# Side-chain replacements in a minibinder against a Streptococcus oralis LiaF-like protein

A phenylalanine projecting from a strand of the target met two helices of the starting 93-residue minibinder. The target was the cell wall-active antibiotics response LiaF-like C-terminal domain-containing protein of Streptococcus oralis, possibly a single domain of it. All structures and changes in binding described here were computed, not measured.

Target sequence: MEVAFGDAKIYYDNAEMLGDFATLNIEVAFGNATVYVPQHWRVDLKVETSFGAAKADAPVAPTSKTLIIRGEVAFGKLGVVYVK

Starting binder sequence: SYPEAMRLRRELVGFARQVRVLKKKLKDNGGLSKASVRTARRVHSQVMDAGSDVASFARRVRNDPDLAAKAAAFRYNADLLRSNLELLLAANS

Modelled complex:
């Protein structure tokens, strides 16, 4: 997935992970991305940043289910938020 | 035009990656090698040229609100790239 300009919201709040791992590849050029995940997931944030930031909230009630987020942020932000 | 905005976006993103790599080399090695200084000078020249292209683009699209917003973002971030490269070069002169 690529966020060229503006803001993107990616919702996994009602998703089921069939295995223990899934990968989101994301590129943020000029803008912001927010990834919403279920409280029972872990997030492994493997994103490189140039002129920006990438941050994930602390896990709430994690299981073995892990979302691996890879990619780059050039000018902007990537955030991970846990939702019920 | 929209294709020009996408070209400038790709260029500036590419320069951001090169600055990130140079900053990492500076941090890891306590300085830049001769090759990395040459790279920093080349990228600085390319960023200056891109800045001129961004200025021309901004003038051409000033009456299109969507493209004008992109041009403003390009201008701001081209200045960030230039400033960071100038600091890297000054630290290794």
């Amino acid at each position: 997935m690529e966020v060229a300009f503006g803001d993107a919201k990616i919702y996994y709040d009602n998703a089921e992970m069939l295995g223990d791992f899934a990968t989101l590849n994301i590129e943020v050029a000029f803008g912001n991305a927010t990834v919403y995940v279920p409280q029972h997931w872990r997030v492994d944030l493997k994103v490189e940043t140039s002129f920006g930031a990438a941050k994930a909230d602390a896990p709430v009630a994690p299981t073995s289910k892990t979302l691996i987020i890879r990619g780059e942020v050039a000018f902007g932000k990537l955030g991970v938020v846990y939702v019920k | 035009s929209y294709p020009e905005a996408m070209r400038l976006r790709r260029e500036l993103v590419g320069f951001a990656r090169q600055v990130r790599v140079l900053k990492k080399k500076l941090k890891d090695n306590g300085g830049l090698s001769k090759a990395s200084v040459r790279t920093a000078r080349r990228v600085h020249s390319q960023v200056m040229d891109a800045g001129s292209d961004v200025a021309s683009f901004a003038r051409r699209v000033r009456n299109d609100p969507d493209l004008a917003a992109k041009a403003a973002a390009f201008r701001y971030n081209a200045d960030l790239l230039r400033s960071n490269l100038e600091l890297l070069l000054a630290a290794n002169s």

That phenylalanine, F51, formed an aromatic surface with target F30, F75 and the loop residue F5. The site also held the small loop residues A4, A29, S50 and A74, and the acidic strand residues E2, E48 and E72. The binder covered it with helices 1 and 3. Each mutant was made from and compared with the current lead, initially the starting design.

(1) F74R put a charged side chain in place of a helix 3 ring that rested against target F5 and F30. The mutant was strongly disfavored by the calculation. No reliable binding geometry emerged, probably because arginine was a poor substitute for a nonpolar ring between two phenylalanines.

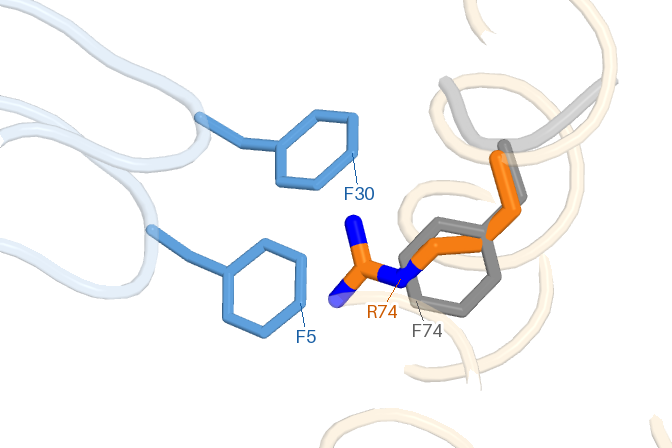
Binder replacement F74R beside target F5 and F30, with the old side chain in gray, the new one in orange and target residues in blue. The close-ups each come from a single predicted structure, whose polar contacts are dashed; the text counts only contacts that most of the models share.

(2) N77Q added a methylene to a helix 3 amide in contact with target F30 and F75. This mutant was predicted to bind much more weakly and could not be placed on the target with confidence. Since the amide was retained, the result suggested limited room beside the two rings.

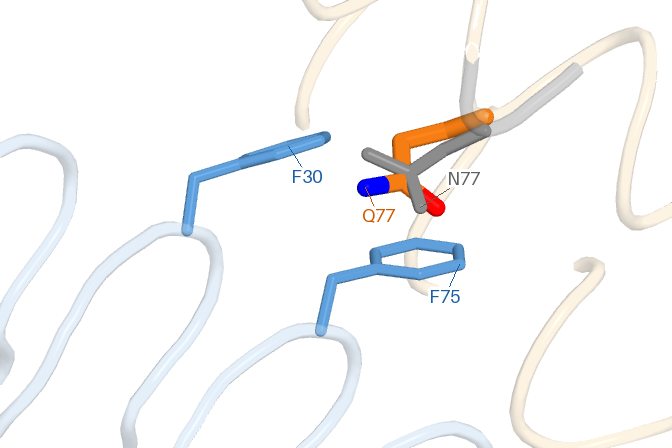
Binder replacement N77Q with target F30 and F75.

(3) K23R+A73L changed two residues that only grazed the target: K23 in helix 1 near F51, and A73 in helix 3 near F30. The calculation strongly favored the pair, and the mutant became the current lead. R23 hydrogen-bonded to the backbone of target S50 and lay against F51, while L73 packed against F30. Both the guanidinium's hydrogen bond and the leucine's longer nonpolar reach were plausible gains, but their contributions were not separated.

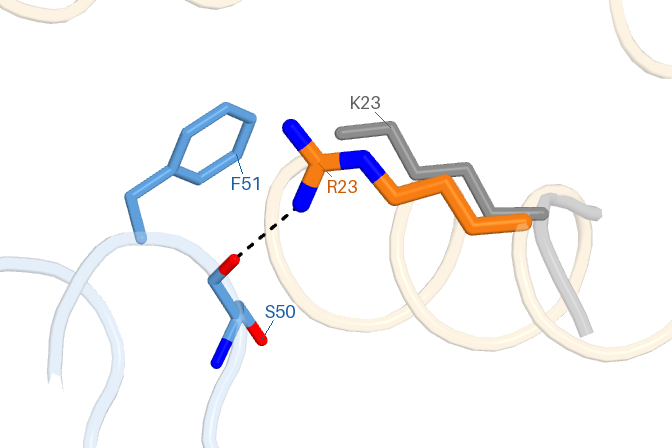
Binder replacement K23R near target S50 and F51.

(4) A16L enlarged a helix 1 alanine that sat against target F51, A74 and F75 and hydrogen-bonded through its backbone to S50. The replacement was expected to reduce affinity sharply. The model gave no dependable complex, suggesting that the helix approached too closely here to accommodate leucine, despite the nonpolar surroundings.

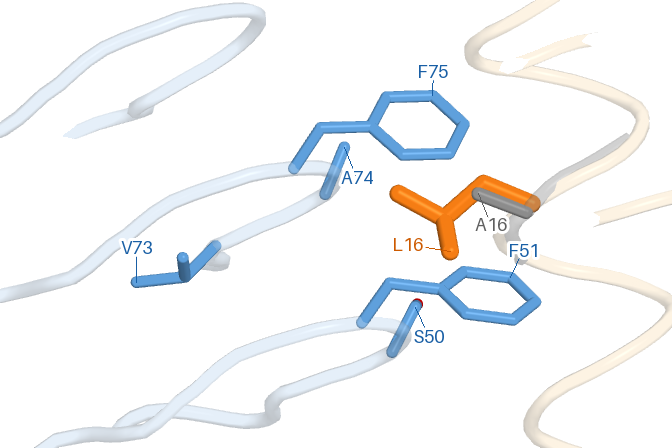
Binder replacement A16L among target S50, F51, A74 and F75.

(5) R23Y exchanged the recently introduced arginine, which contacted target F51 and the S50 backbone, for an aromatic residue. Much weaker binding was predicted, with no trustworthy placement of the binder. Tyrosine can pack against phenylalanine, but its rigid ring probably could not present a hydrogen-bond donor to the backbone as the flexible arginine had.

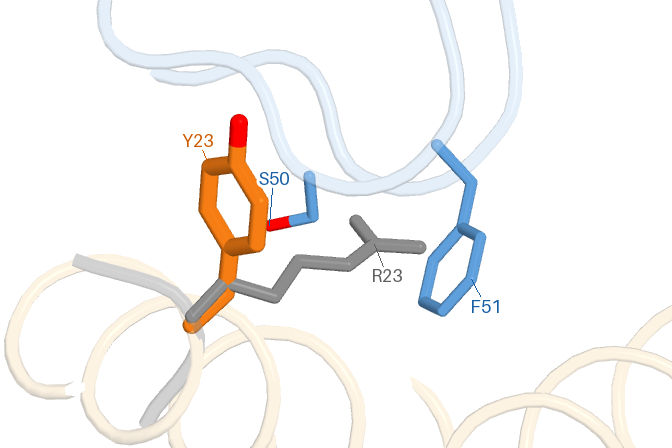
Binder replacement R23Y next to target S50 and F51.

(6) V13F placed a ring at a helix 1 position that touched target A29 and A74. The calculation disfavored it by a wide margin. F13 kept both contacts and also reached target E27 and E72, while binder R17 gained a salt bridge to E27. The broader contact did not help, perhaps because it pushed a bulky nonpolar group against carboxylates that prefer water or a positive partner.

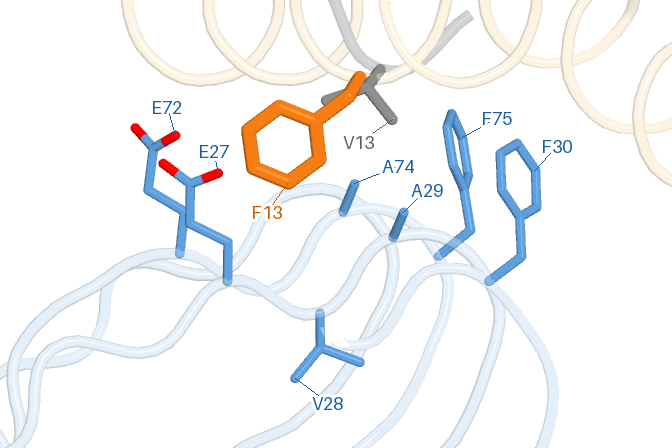
Binder replacement V13F with nearby target residues, including E27, A29, E72 and A74.

(7) R9F removed a helix 1 arginine that formed a salt bridge with target E2 and ran along A4, F5, A29 and F30. The mutant was predicted to bind far more weakly, and its position on the target was uncertain. Phenylalanine offered nonpolar surface but no charge for E2, and its ring may have fitted poorly where a slender chain had been.

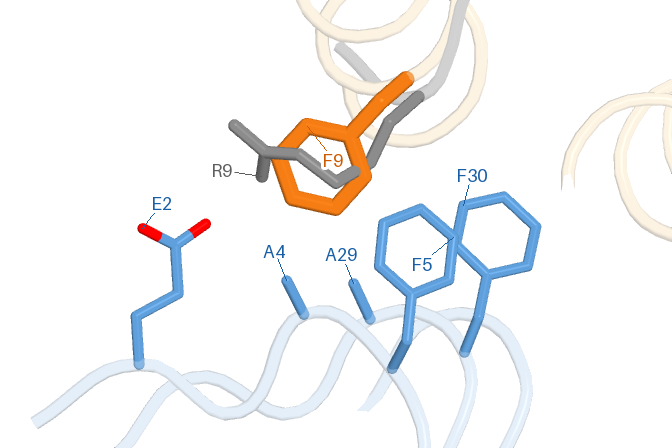
Binder replacement R9F among target E2, A4, F5, A29 and F30.

(8) A16N introduced an amide at the alanine enclosed by target S50, F51, A74 and F75. It was heavily disfavored by the calculation, and no convincing complex formed. Taken with A16L, this pointed to size as the likely limit, since larger side chains fared badly whether polar or nonpolar.

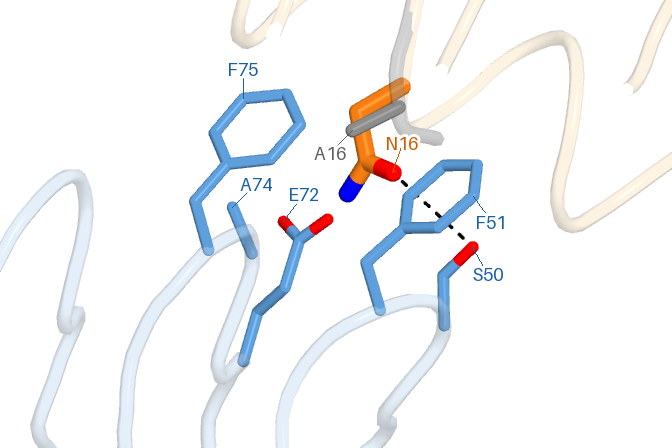
Binder replacement A16N with target S50, F51, E72, A74 and F75.

(9) K70Y+L81W installed aromatic residues in helix 3, where K70 had touched target F5 and L81 had touched F51 and F75. Together they were expected to reduce affinity greatly. The binding geometry was unresolved. Tryptophan may have been too large for the leucine's space, although an effect of the tyrosine could not be excluded.

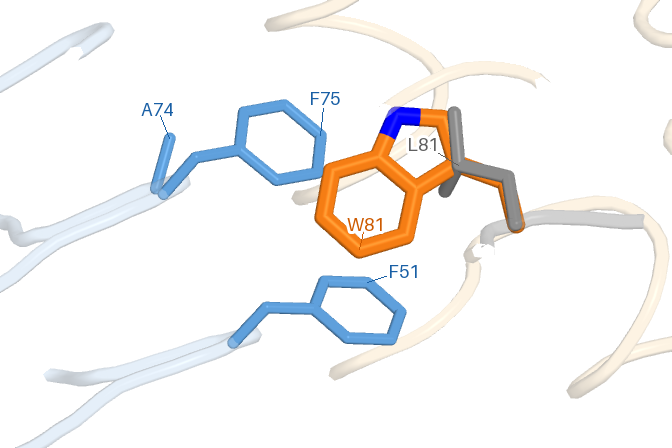
Binder replacement L81W beside target F51, A74 and F75.

(10) N77K+N84Q lengthened two helix 3 asparagines, the first adjoining target F30 and F75 and the second adjoining F51. The mutant was predicted to bind more weakly. Both new residues kept the same partners, so the contacts alone gave no explanation. A long, charged side chain at position 77 may have suited the rings poorly, but neither replacement was tested alone.

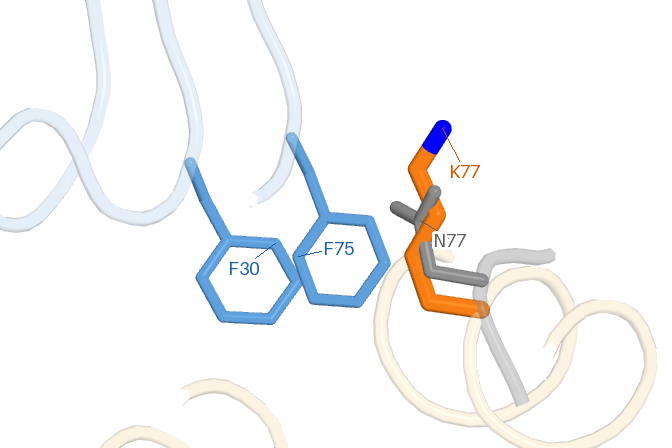
Binder replacement N77K near target F30 and F75.

(11) L12I+F74L altered two binder residues on target F30: L12 in helix 1, and F74 in helix 3, which also touched F5. The calculation strongly disfavored the combination. I12 reached target F30 and F75, L74 retained F5 and F30, and binder R20 gained a hydrogen bond to S50. However, binder A16, R20 and L73 lost their packing against target A74, T49 and F30, respectively. Changes in shape apparently disturbed the wider fit even though both positions stayed hydrophobic.

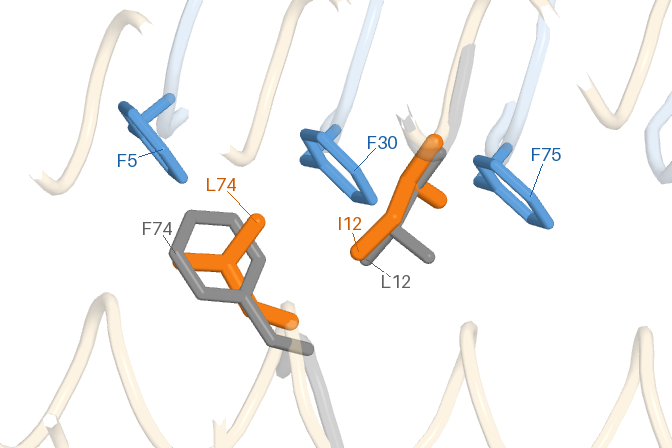
Binder replacements L12I+F74L with target F5, F30 and F75.

(12) R17Y replaced a helix 1 arginine that lay against target E72 and formed a salt bridge with it. A large loss of affinity was predicted, and the binder had no well-defined position. The likely cause was the exchange of a complementary charge for a bulky neutral ring beside the glutamate.

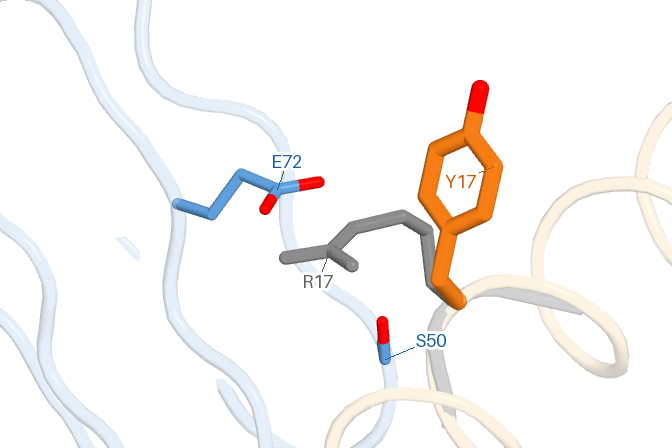
Binder replacement R17Y next to target S50 and E72.

(13) R9K changed the basic residue that paired with target E2 and lay along A4, F5, A29 and F30. The mutant was predicted to bind more tightly and was carried forward as the current lead. K9 preserved the salt bridge and all the packing partners, leaving the gain unexplained by contacts. Alongside R9F, it suggested that this position suited a positive charge on a flexible chain, with the smaller lysine tip perhaps fitting more easily.

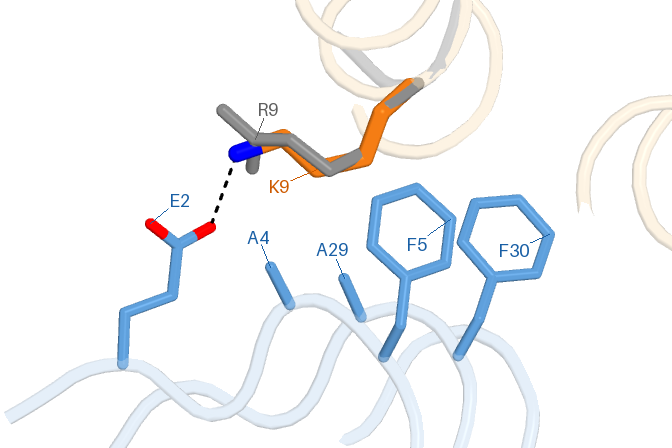
Binder replacement R9K with target E2, A4, F5, A29 and F30.

(14) R20N+F74L shortened a helix 1 arginine that touched target E48 and S50 and formed salt bridges with E48 and E72; it also removed the binder ring facing F5 and F30. The pair was expected to reduce affinity substantially. N20 touched S50 and hydrogen-bonded to the target T49 backbone, but the salt bridges were gone, while L74 kept its partners. Binder A16 lost its links to target S50 and A74, and binder A5 and M6 gained contacts with target F5 and A4, respectively. Lost charge pairing and a shift of helix 1 were plausible causes, although F74L may also have contributed.

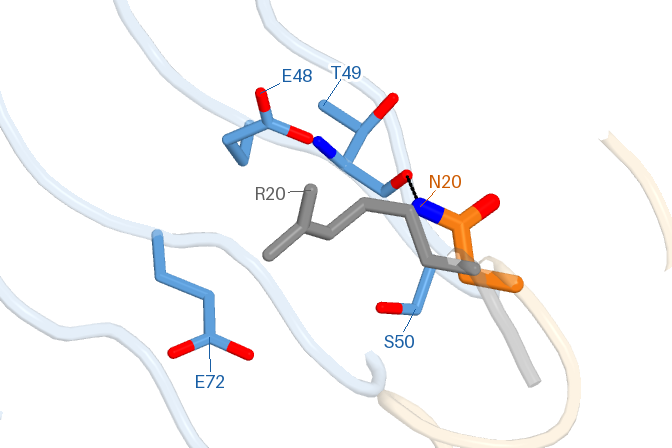
Binder replacement R20N among target E48, T49, S50 and E72.

(15) L81I moved the branch point of a helix 3 side chain that packed against target F51 and F75. The mutant was predicted to bind much more weakly. I81 still touched both rings, but binder A16 lost contact with target A74. Branching nearer the backbone may have changed how the helices settled on the site.

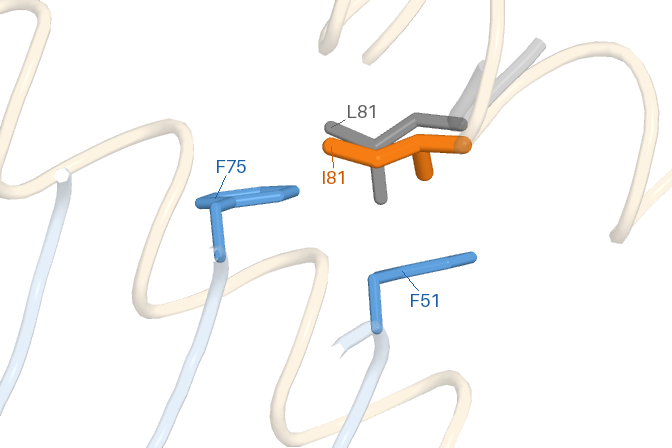
Binder replacement L81I beside target F51 and F75.

(16) L80P put proline into helix 3 in place of a leucine touching target F51. Predicted affinity was essentially unchanged, and the current lead was retained. P80 still contacted F51. Proline usually strains a helix, so this tolerance was notable and suggested that the model depended little on the full leucine side chain.

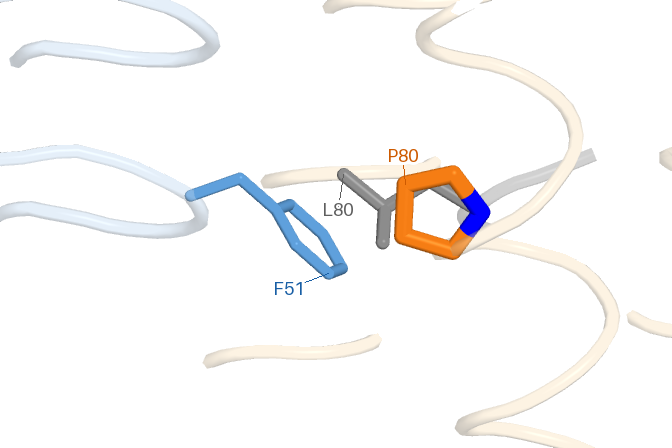
Binder replacement L80P next to target F51.

(17) M6F+L80Q changed a helix 1 methionine on target F5 and the helix 3 leucine on F51. The mutant was disfavored by the calculation. F6 touched target A4 as well as F5, and Q80 remained against F51. Either a rigid ring at position 6 or a polar amide against the target's aromatic surface could have been responsible; the contacts did not distinguish them.

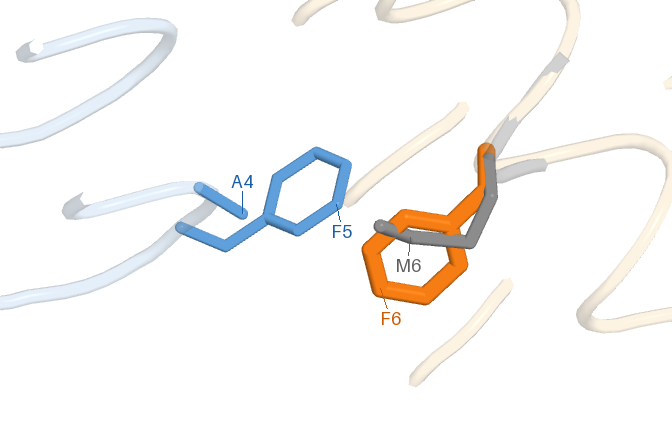
Binder replacement M6F near target A4 and F5.

(18) R20F+F74Y replaced the arginine that bridged target E48 and E72, and added a hydroxyl to the binder ring facing F5 and F30. Far weaker binding was predicted, without a reliable arrangement of the complex. As with R20N, the two glutamates lost a positive partner, which was a likely cost. Both mutants also changed position 74, however, so the role of R20 was not isolated.

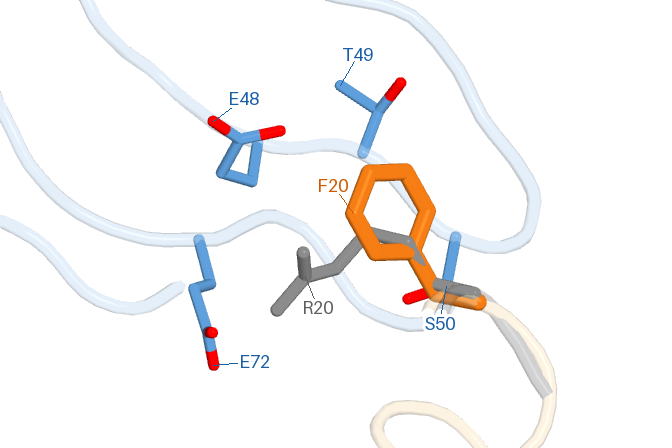
Binder replacement R20F with target E48, T49, S50 and E72.

(19) N77G removed the helix 3 side chain that lay against target F30 and F75. The replacement was expected to enhance affinity, and the mutant became the current lead. G77 made only marginal contact with either ring. Consistent with the glutamine and lysine mutants, removing a polar group from a tight, nonpolar space may have relieved crowding or the cost of shedding water, outweighing glycine's low helix propensity.

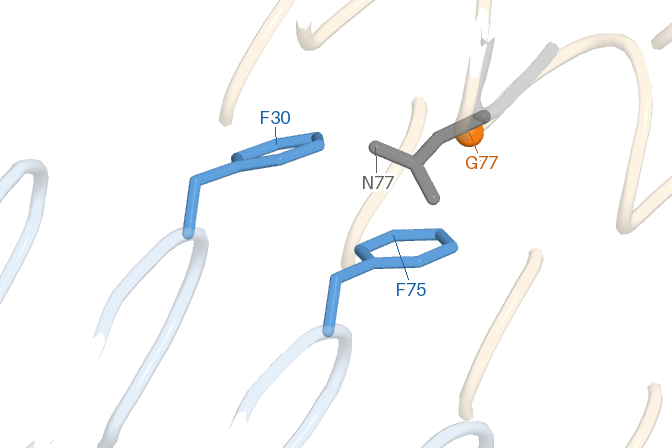
Binder replacement N77G beside target F30 and F75.

The best design overall was mutant 19, which carried R9K+K23R+A73L+N77G and was predicted to bind far more tightly than the starting design. Its interface was modelled with confidence.

Final binder sequence: SYPEAMRLKRELVGFARQVRVLRKKLKDNGGLSKASVRTARRVHSQVMDAGSDVASFARRVRNDPDLAAKAALFRYGADLLRSNLELLLAANS

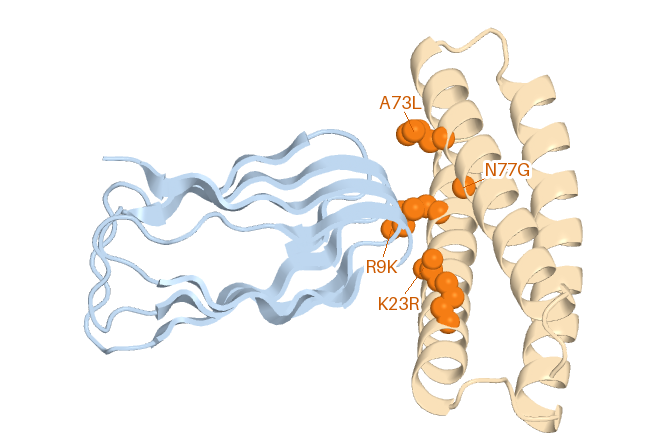
The whole final complex, with the target in pale blue, the binder in pale orange and the side chains that differ from the start as orange spheres.

Overall, the predictions favored a closely fitted nonpolar face over target F5, F30, F51 and F75. In the final design, binder L12, L73 and F74 covered F30, with F74 and K70 also meeting F5. Binder V19, L80, L81 and N84 surrounded F51, and the two leucines also reached F75. The preferred side chains were small where space appeared limited: valine at binder position 13, alanine at 16 and glycine at 77. Position 81 favored leucine even over its isomer, whereas position 80 tolerated proline.

Around this core, the predictions favored flexible, positively charged side chains along helix 1. Binder K9 paired with target E2, R17 with E72, and R20 with E48 and E72, while R23 hydrogen-bonded to the S50 backbone. The support for L12, R20 and L73 came only from paired replacements and was therefore less direct. The calculations argued against aromatic residues at the basic positions, added bulk at 13 or 16, long polar side chains at 77, and giving up the phenylalanine at 74.